User: A glutamine near the end of the target chain offers an amide that can both give and accept hydrogen bonds. What surrounds it, and how does this nanobody meet it?

The target is the MTTase N-terminal domain of tRNA-2-methylthio-N(6)-dimethylallyladenosine synthase from Chlorobium chlorochromatii: DAFYIHTFGCQMNQADSGIMTAILQNEGYVAASNEADAGIVLLNTCAVREHATERVGHLLQHLHGRKKRSKGRLLVGVTGCIPQYEREVLFKNYPVVDFLAGPDTYRSLPLLIKQVQQ

The starting nanobody: QVQLVESGGGVVQTGDSLMLSCTVSGHTSSVIFVGWFRQTPRKQREFVAAIRWKKGNTIYGNSVKGRFTVSRDNAKNMVYLRMNSLKPEDTAVYFCAVETRFYGLMQDPDAYIYWGQGTQVTVSS

In silico complex, binder last:
Amino acid sequence: DAFYIHTFGCQMNQADSGIMTAILQNEGYVAASNEADAGIVLLNTCAVREHATERVGHLLQHLHGRKKRSKGRLLVGVTGCIPQYEREVLFKNYPVVDFLAGPDTYRSLPLLIKQVQQ
Amino acid sequence: QVQLVESGGGVVQTGDSLMLSCTVSGHTSSVIFVGWFRQTPRKQREFVAAIRWKKGNTIYGNSVKGRFTVSRDNAKNMVYLRMNSLKPEDTAVYFCAVETRFYGLMQDPDAYIYWGQGTQVTVSS
């Protein structure tokens, strides 16, 4: 139950990553020191689709390969302010993504992870 | 595309049982979970119960836990909501809904894209 959060963008996203880390650790998850050791990887960003940053896209493709080699054991979530109608486009372009979580869901992140895993 | 049709609603007395059905059709191979929600005219939709389509795991809202049971028959593409010990507070339009992705929690109506038209359940005193 080790997790890793890739944080992109502004100070607010850095603070939100800290909040999510604390919430997950309070529920018994362990923060991994590097992404390769984590079975749960979160990408905390608000600009996935519209501006198609090379970093986010490259990371998702890398995680796709990791997930395929692990026979689907790797869980990948995208957190942050994913606007409006972009949610379905994100899932379509990046099938590696297992779930989305906006700021209103951060406090329930352990429950969401359990629901996705079940 | 997934289509949903609820049936089985009606007028019953306090303490009665009723079973609702939801027929799931279309691209059913993409379904991850099916949820039941209910709504009264003055309130937001309330989560009732949900079931993982293939795995069968269930969750229940606190107000119905112990009284309602959700189940499915994948061969018939049906989801059922068995409602026991009905109370006047259970009076509502009941909707089934389907999700093919995790946009949020299974109990969150905003996580569901496909919805039926609803079926009325009325519980008399």

Advisor: All structures and binding outcomes here are computed, not measured. Numbering runs sequentially along each chain, without an antibody scheme.

That glutamine, Gln115, sits on a helix with Leu111, Leu112 and Val116. The site also includes a strand carrying Phe99 and Leu100, and a helix bearing Arg87, Glu88 and Phe91. The nanobody's CDR3 covers this surface, while CDR2 reaches the target's tail.

User: Is the F102W+M106L mutant predicted to be the better binder?

Advisor: No, predicted far worse. In CDR3, Phe102 rests against target Phe99, Gln115 and Val116, and Met106 lies along Gln115. The mutant has no reliable placement. A larger ring or a branched side chain may fit poorly, but either could be responsible.

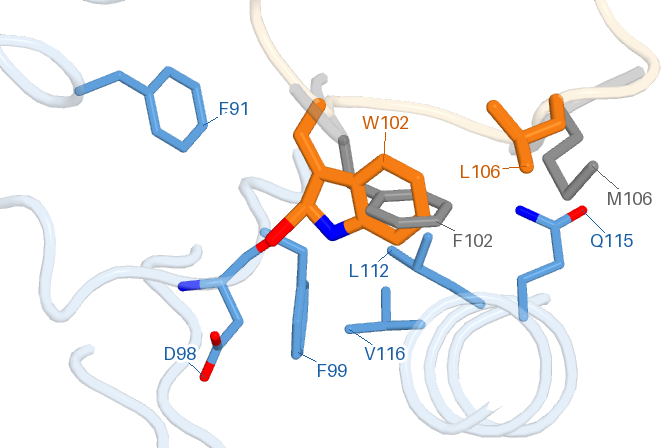
F102W+M106L near target Phe99, Gln115 and Val116, with old side chains gray, new ones orange and target residues blue. In every panel, a dashed line is a polar contact in that particular model; some don't hold up in repeat predictions, and the text doesn't count them.

User: Claim: K55D+F102Y binds better than the parent sequence. Agree or disagree?

Advisor: Disagree; it is predicted worse. Lys55 in CDR2 hydrogen-bonds to the backbone of target Gln118, whereas the shorter, acidic Asp55 makes no lasting contact. Tyr102 keeps the phenylalanine's contacts and adds a bond to the target's Gln115 backbone, but binder Met106 and Gln107 lose their bonds to that glutamine.

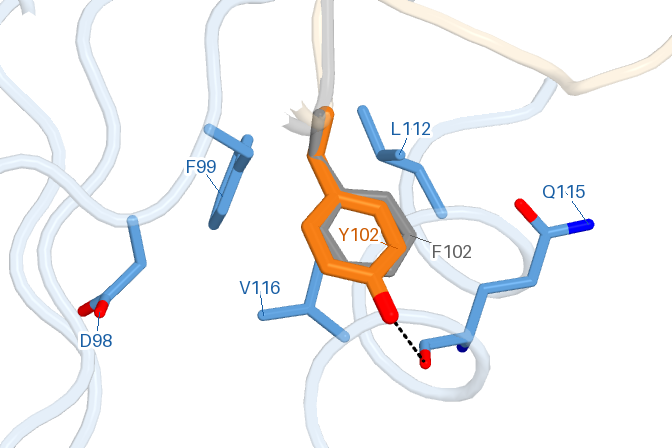
F102Y beside target Phe99, Gln115 and Val116.

User: After F102Y+I113R, how well does it bind?

Advisor: Better than before, by prediction, so this becomes the parent sequence. Ile113 in CDR3 has no stable contact, while Arg113 forms a salt bridge with target Glu88. Tyr102 still lies against target Phe99 and Val116. The new charge pair is a plausible cause, though it is not isolated.

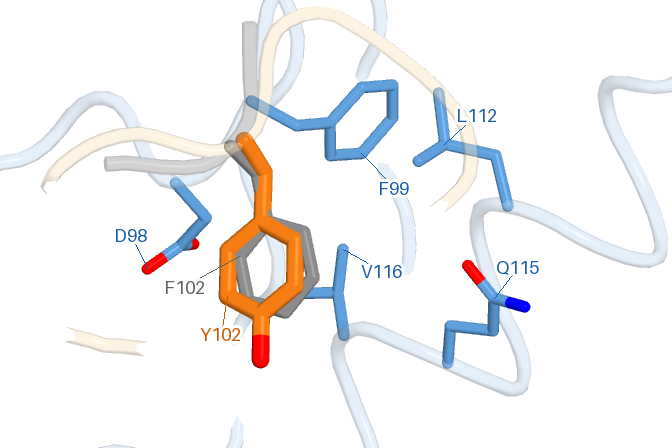
F102Y with target Phe99, Leu112 and Val116.

User: Does I59E improve predicted binding?

Advisor: No, it is predicted worse. Ile59 in CDR2 only grazes target Gln115, and Glu59 loses even that, while binder Arg113 settles against target Glu88. These small shifts do not explain the decline.

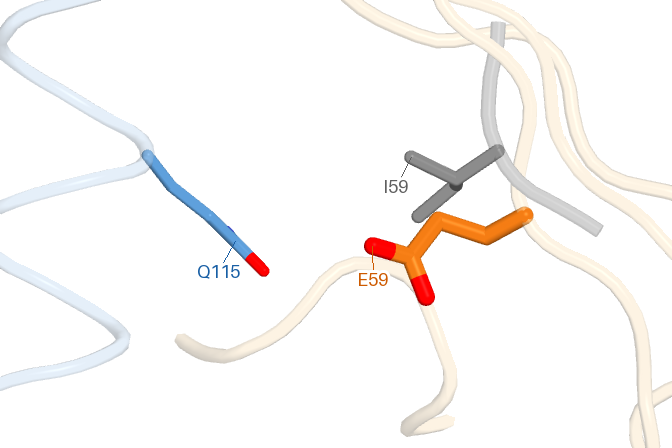
I59E near target Gln115.

User: Claim: R52T+I59H beats the parent sequence. Agree?

Advisor: Disagree; modelled binding is weaker. Arg52 in CDR2 hydrogen-bonds to the target's Gln115 backbone and leans on Gln118. Thr52 and His59 merely brush Gln118, and binder Gln107 loses its bond to Gln115. Threonine is probably too short to replace arginine, though histidine may also contribute.

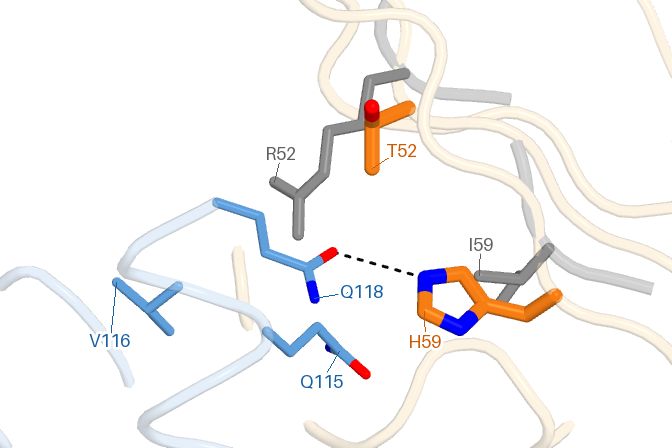
R52T+I59H near target Gln115, Val116 and Gln118.

User: How does it fare after G104L?

Advisor: It is expected to bind far less well. Gly104 in CDR3 lies close to target Leu100, Leu112 and Gln115, with only light contact. With leucine, no dependable complex emerges. The loop may need glycine's small size or its backbone freedom.

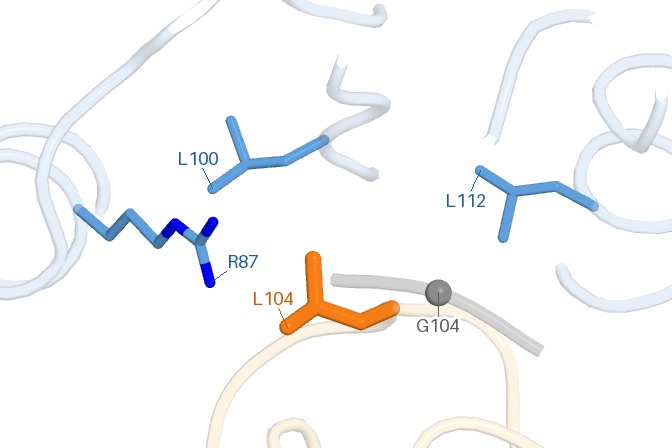
G104L among target Arg87, Leu100 and Leu112.

User: Is R52K predicted to be the better binder?

Advisor: Yes, and it is carried forward. Arg52 bonds to the backbone of target Gln115, while Lys52 bonds to the backbones of both Gln115 and Gln118. Its flexible chain and compact positive tip seem well suited to the carbonyls at this helix end.

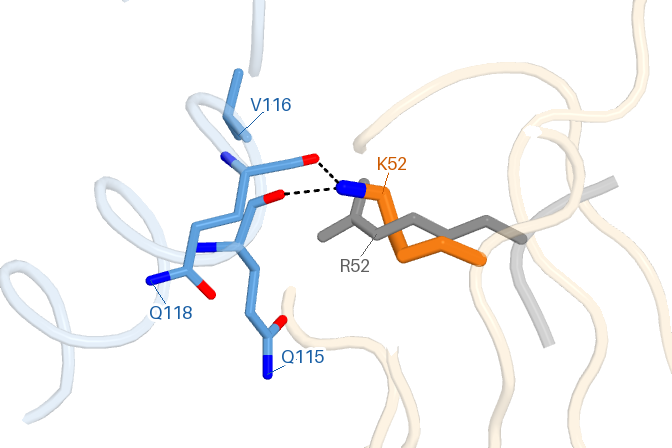
R52K beside target Gln115, Val116 and Gln118.

User: Claim: D110E improves binding. Agree or disagree?

Advisor: Disagree; the prediction is about equal, and the parent sequence stays. Neither acid at this CDR3 position holds a contact with the target, and the charge is unchanged.

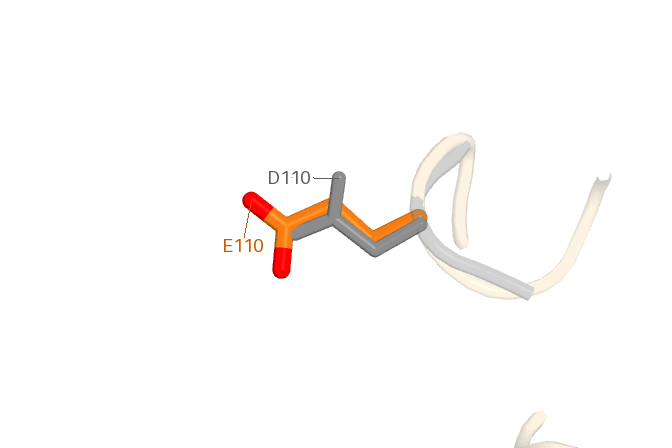
D110E, with no target residue close enough to draw.

User: What happens to binding after G104F+R113V?

Advisor: It is predicted to be far weaker, with no trustworthy docked structure. A ring replaces the glycine beside target Leu100 and Leu112, and valine cannot make arginine's salt bridge to target Glu88. Either could hurt.

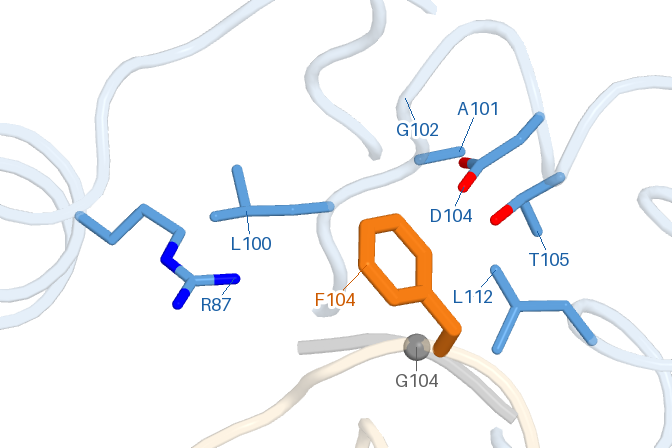
G104F among target Arg87, Leu100, Thr105 and Leu112.

User: Is L105F predicted to bind better?

Advisor: No, far worse. Leu105 in CDR3 nestles against target Ser108, Leu111 and Leu112, and with phenylalanine the placement becomes uncertain. Both side chains are hydrophobic, so shape probably matters here too.

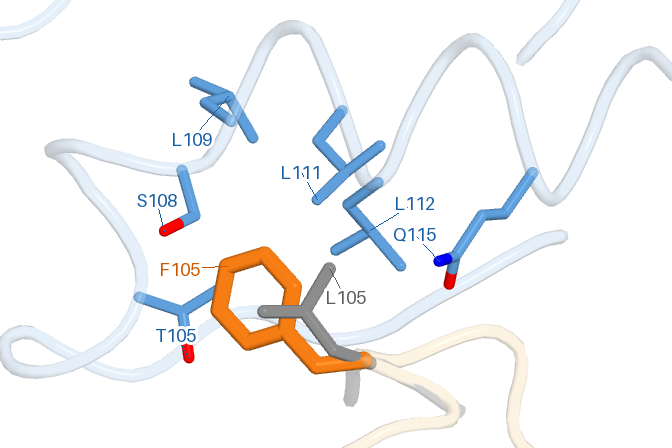
L105F laid onto the parent sequence's pose, near target Ser108, Leu111 and Leu112.

User: Claim: Y102L+L105R outdoes the parent sequence. Agree?

Advisor: Disagree; it is predicted far worse and finds no convincing position. The mutations remove the ring next to target Phe99 and put a charge where leucine meets target Leu111 and Leu112. Both plausibly disrupt nonpolar packing.

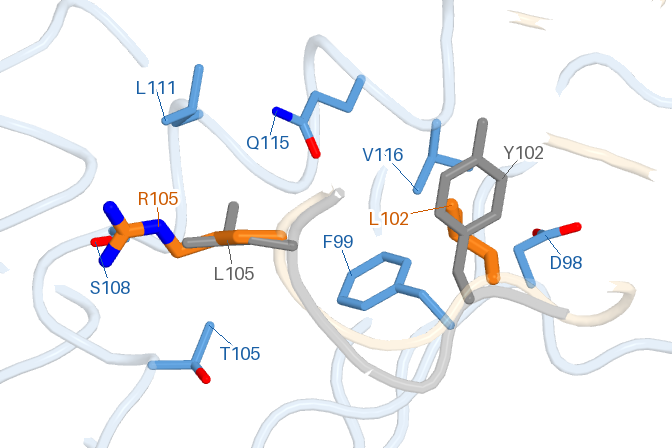
Y102L+L105R laid onto the parent sequence's pose, near target Phe99, Leu111 and Val116.

User: After G104M+M106S, how well does it bind?

Advisor: Less well, by prediction. Met104 only skims target Thr105, Leu112 and Gln115. Ser106 keeps the backbone bond to Gln115 and adds another, but gives up methionine's packing. Binder Tyr102 gains contact with target Leu112, while binder Tyr103 leaves target Arg87 and Phe91, suggesting that the loop shifts.

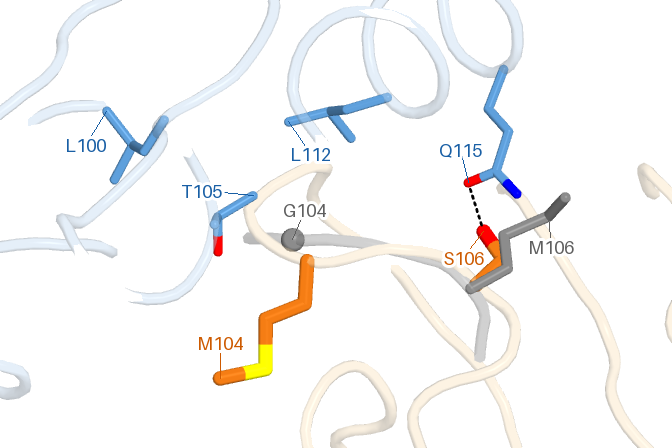
G104M+M106S beside target Leu100, Thr105, Leu112 and Gln115.

User: Is G104L+L105T predicted to be an improvement?

Advisor: No, it is predicted far worse, without a reliable arrangement. Threonine offers less nonpolar surface to target Leu111 and Leu112, but G104L alone has the same outcome in an earlier parent sequence, so threonine's effect is unclear.

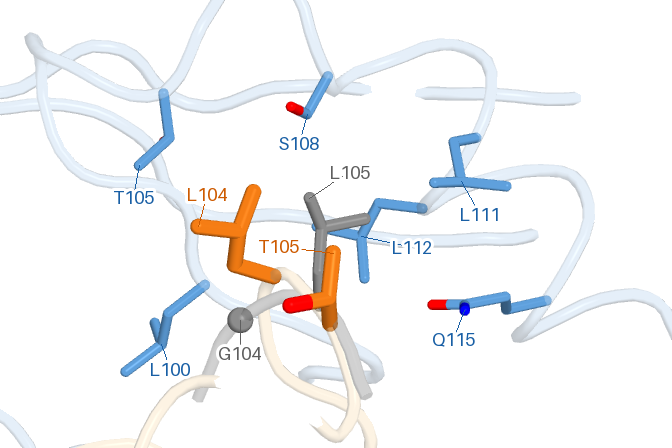
G104L+L105T near target Leu100, Ser108, Leu111 and Leu112.

User: Claim: V34M+Y102F binds better. Agree or disagree?

Advisor: Agree, it is predicted better and becomes the parent sequence. Phe102 keeps the packing with target Phe99, Gln115 and Val116 and the backbone bond to Leu100, dropping tyrosine's bond to the Gln115 backbone. Neither Val34 nor Met34 in CDR1 engages the target. The contacts do not explain the gain, and neither mutation can take sole credit.

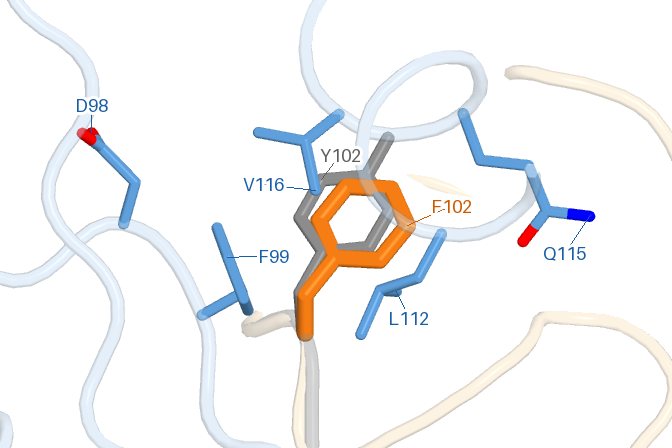
Y102F against target Phe99, Gln115 and Val116.

User: How does it bind after R101E+R113N?

Advisor: Far less well, as modelled. Glu101 in CDR3 keeps arginine's contact with target Phe91 and gains a salt bridge to Arg87, but Asn113 loses the bridge to Glu88. Binder Phe102 abandons target Phe99, Leu100 and Gln115 for Leu90, Phe91 and Val97. The new charge pair apparently cannot make up for these losses.

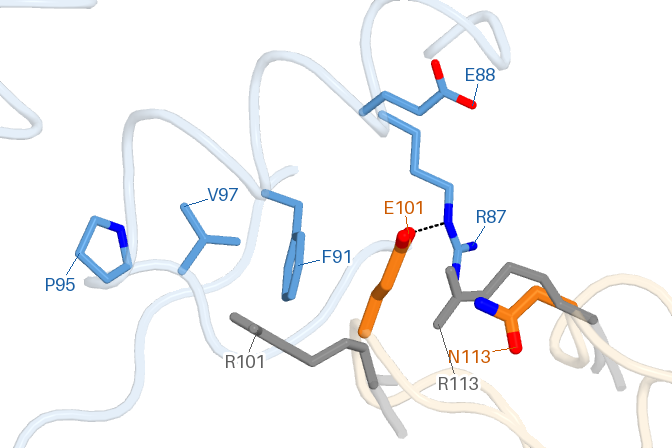
R101E+R113N near target Arg87, Glu88 and Phe91.

User: Which design is best overall, and what does this target want?

Advisor: The best carries V34M+R52K+I113R, with a confident modelled interface and far better predicted binding than the start: QVQLVESGGGVVQTGDSLMLSCTVSGHTSSVIFMGWFRQTPRKQREFVAAIKWKKGNTIYGNSVKGRFTVSRDNAKNMVYLRMNSLKPEDTAVYFCAVETRFYGLMQDPDAYRYWGQGTQVTVSS

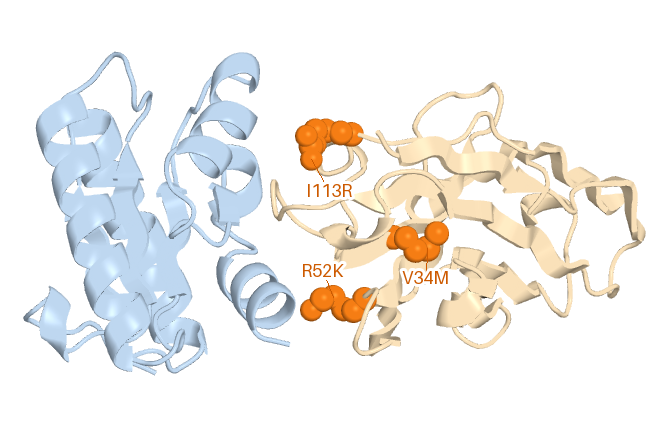
The final complex, with the target pale blue, the binder pale orange and side chains that differ from the start as orange spheres.

The predictions favor a closely fitted CDR3. Binder position 102 suits phenylalanine or tyrosine against target Phe99 and Val116, with its backbone bonded to Leu100. Binder Arg101 and Tyr103 cover target Phe91, position 104 does best as glycine, and Leu105 fits target Leu111 and Leu112. Binder Met106 and Gln107 hold target Gln115, though their separate importance is untested.

At the edges, they favor long, positive binder side chains: Lys52 and Lys55 toward the target's tail, and Arg113 opposite target Glu88. They argue against bulk at binder position 104, replacing Leu105 and an acid at 59. More tentatively, since those mutations come in pairs, they disfavor tryptophan or leucine at 102 and giving up the positive charges.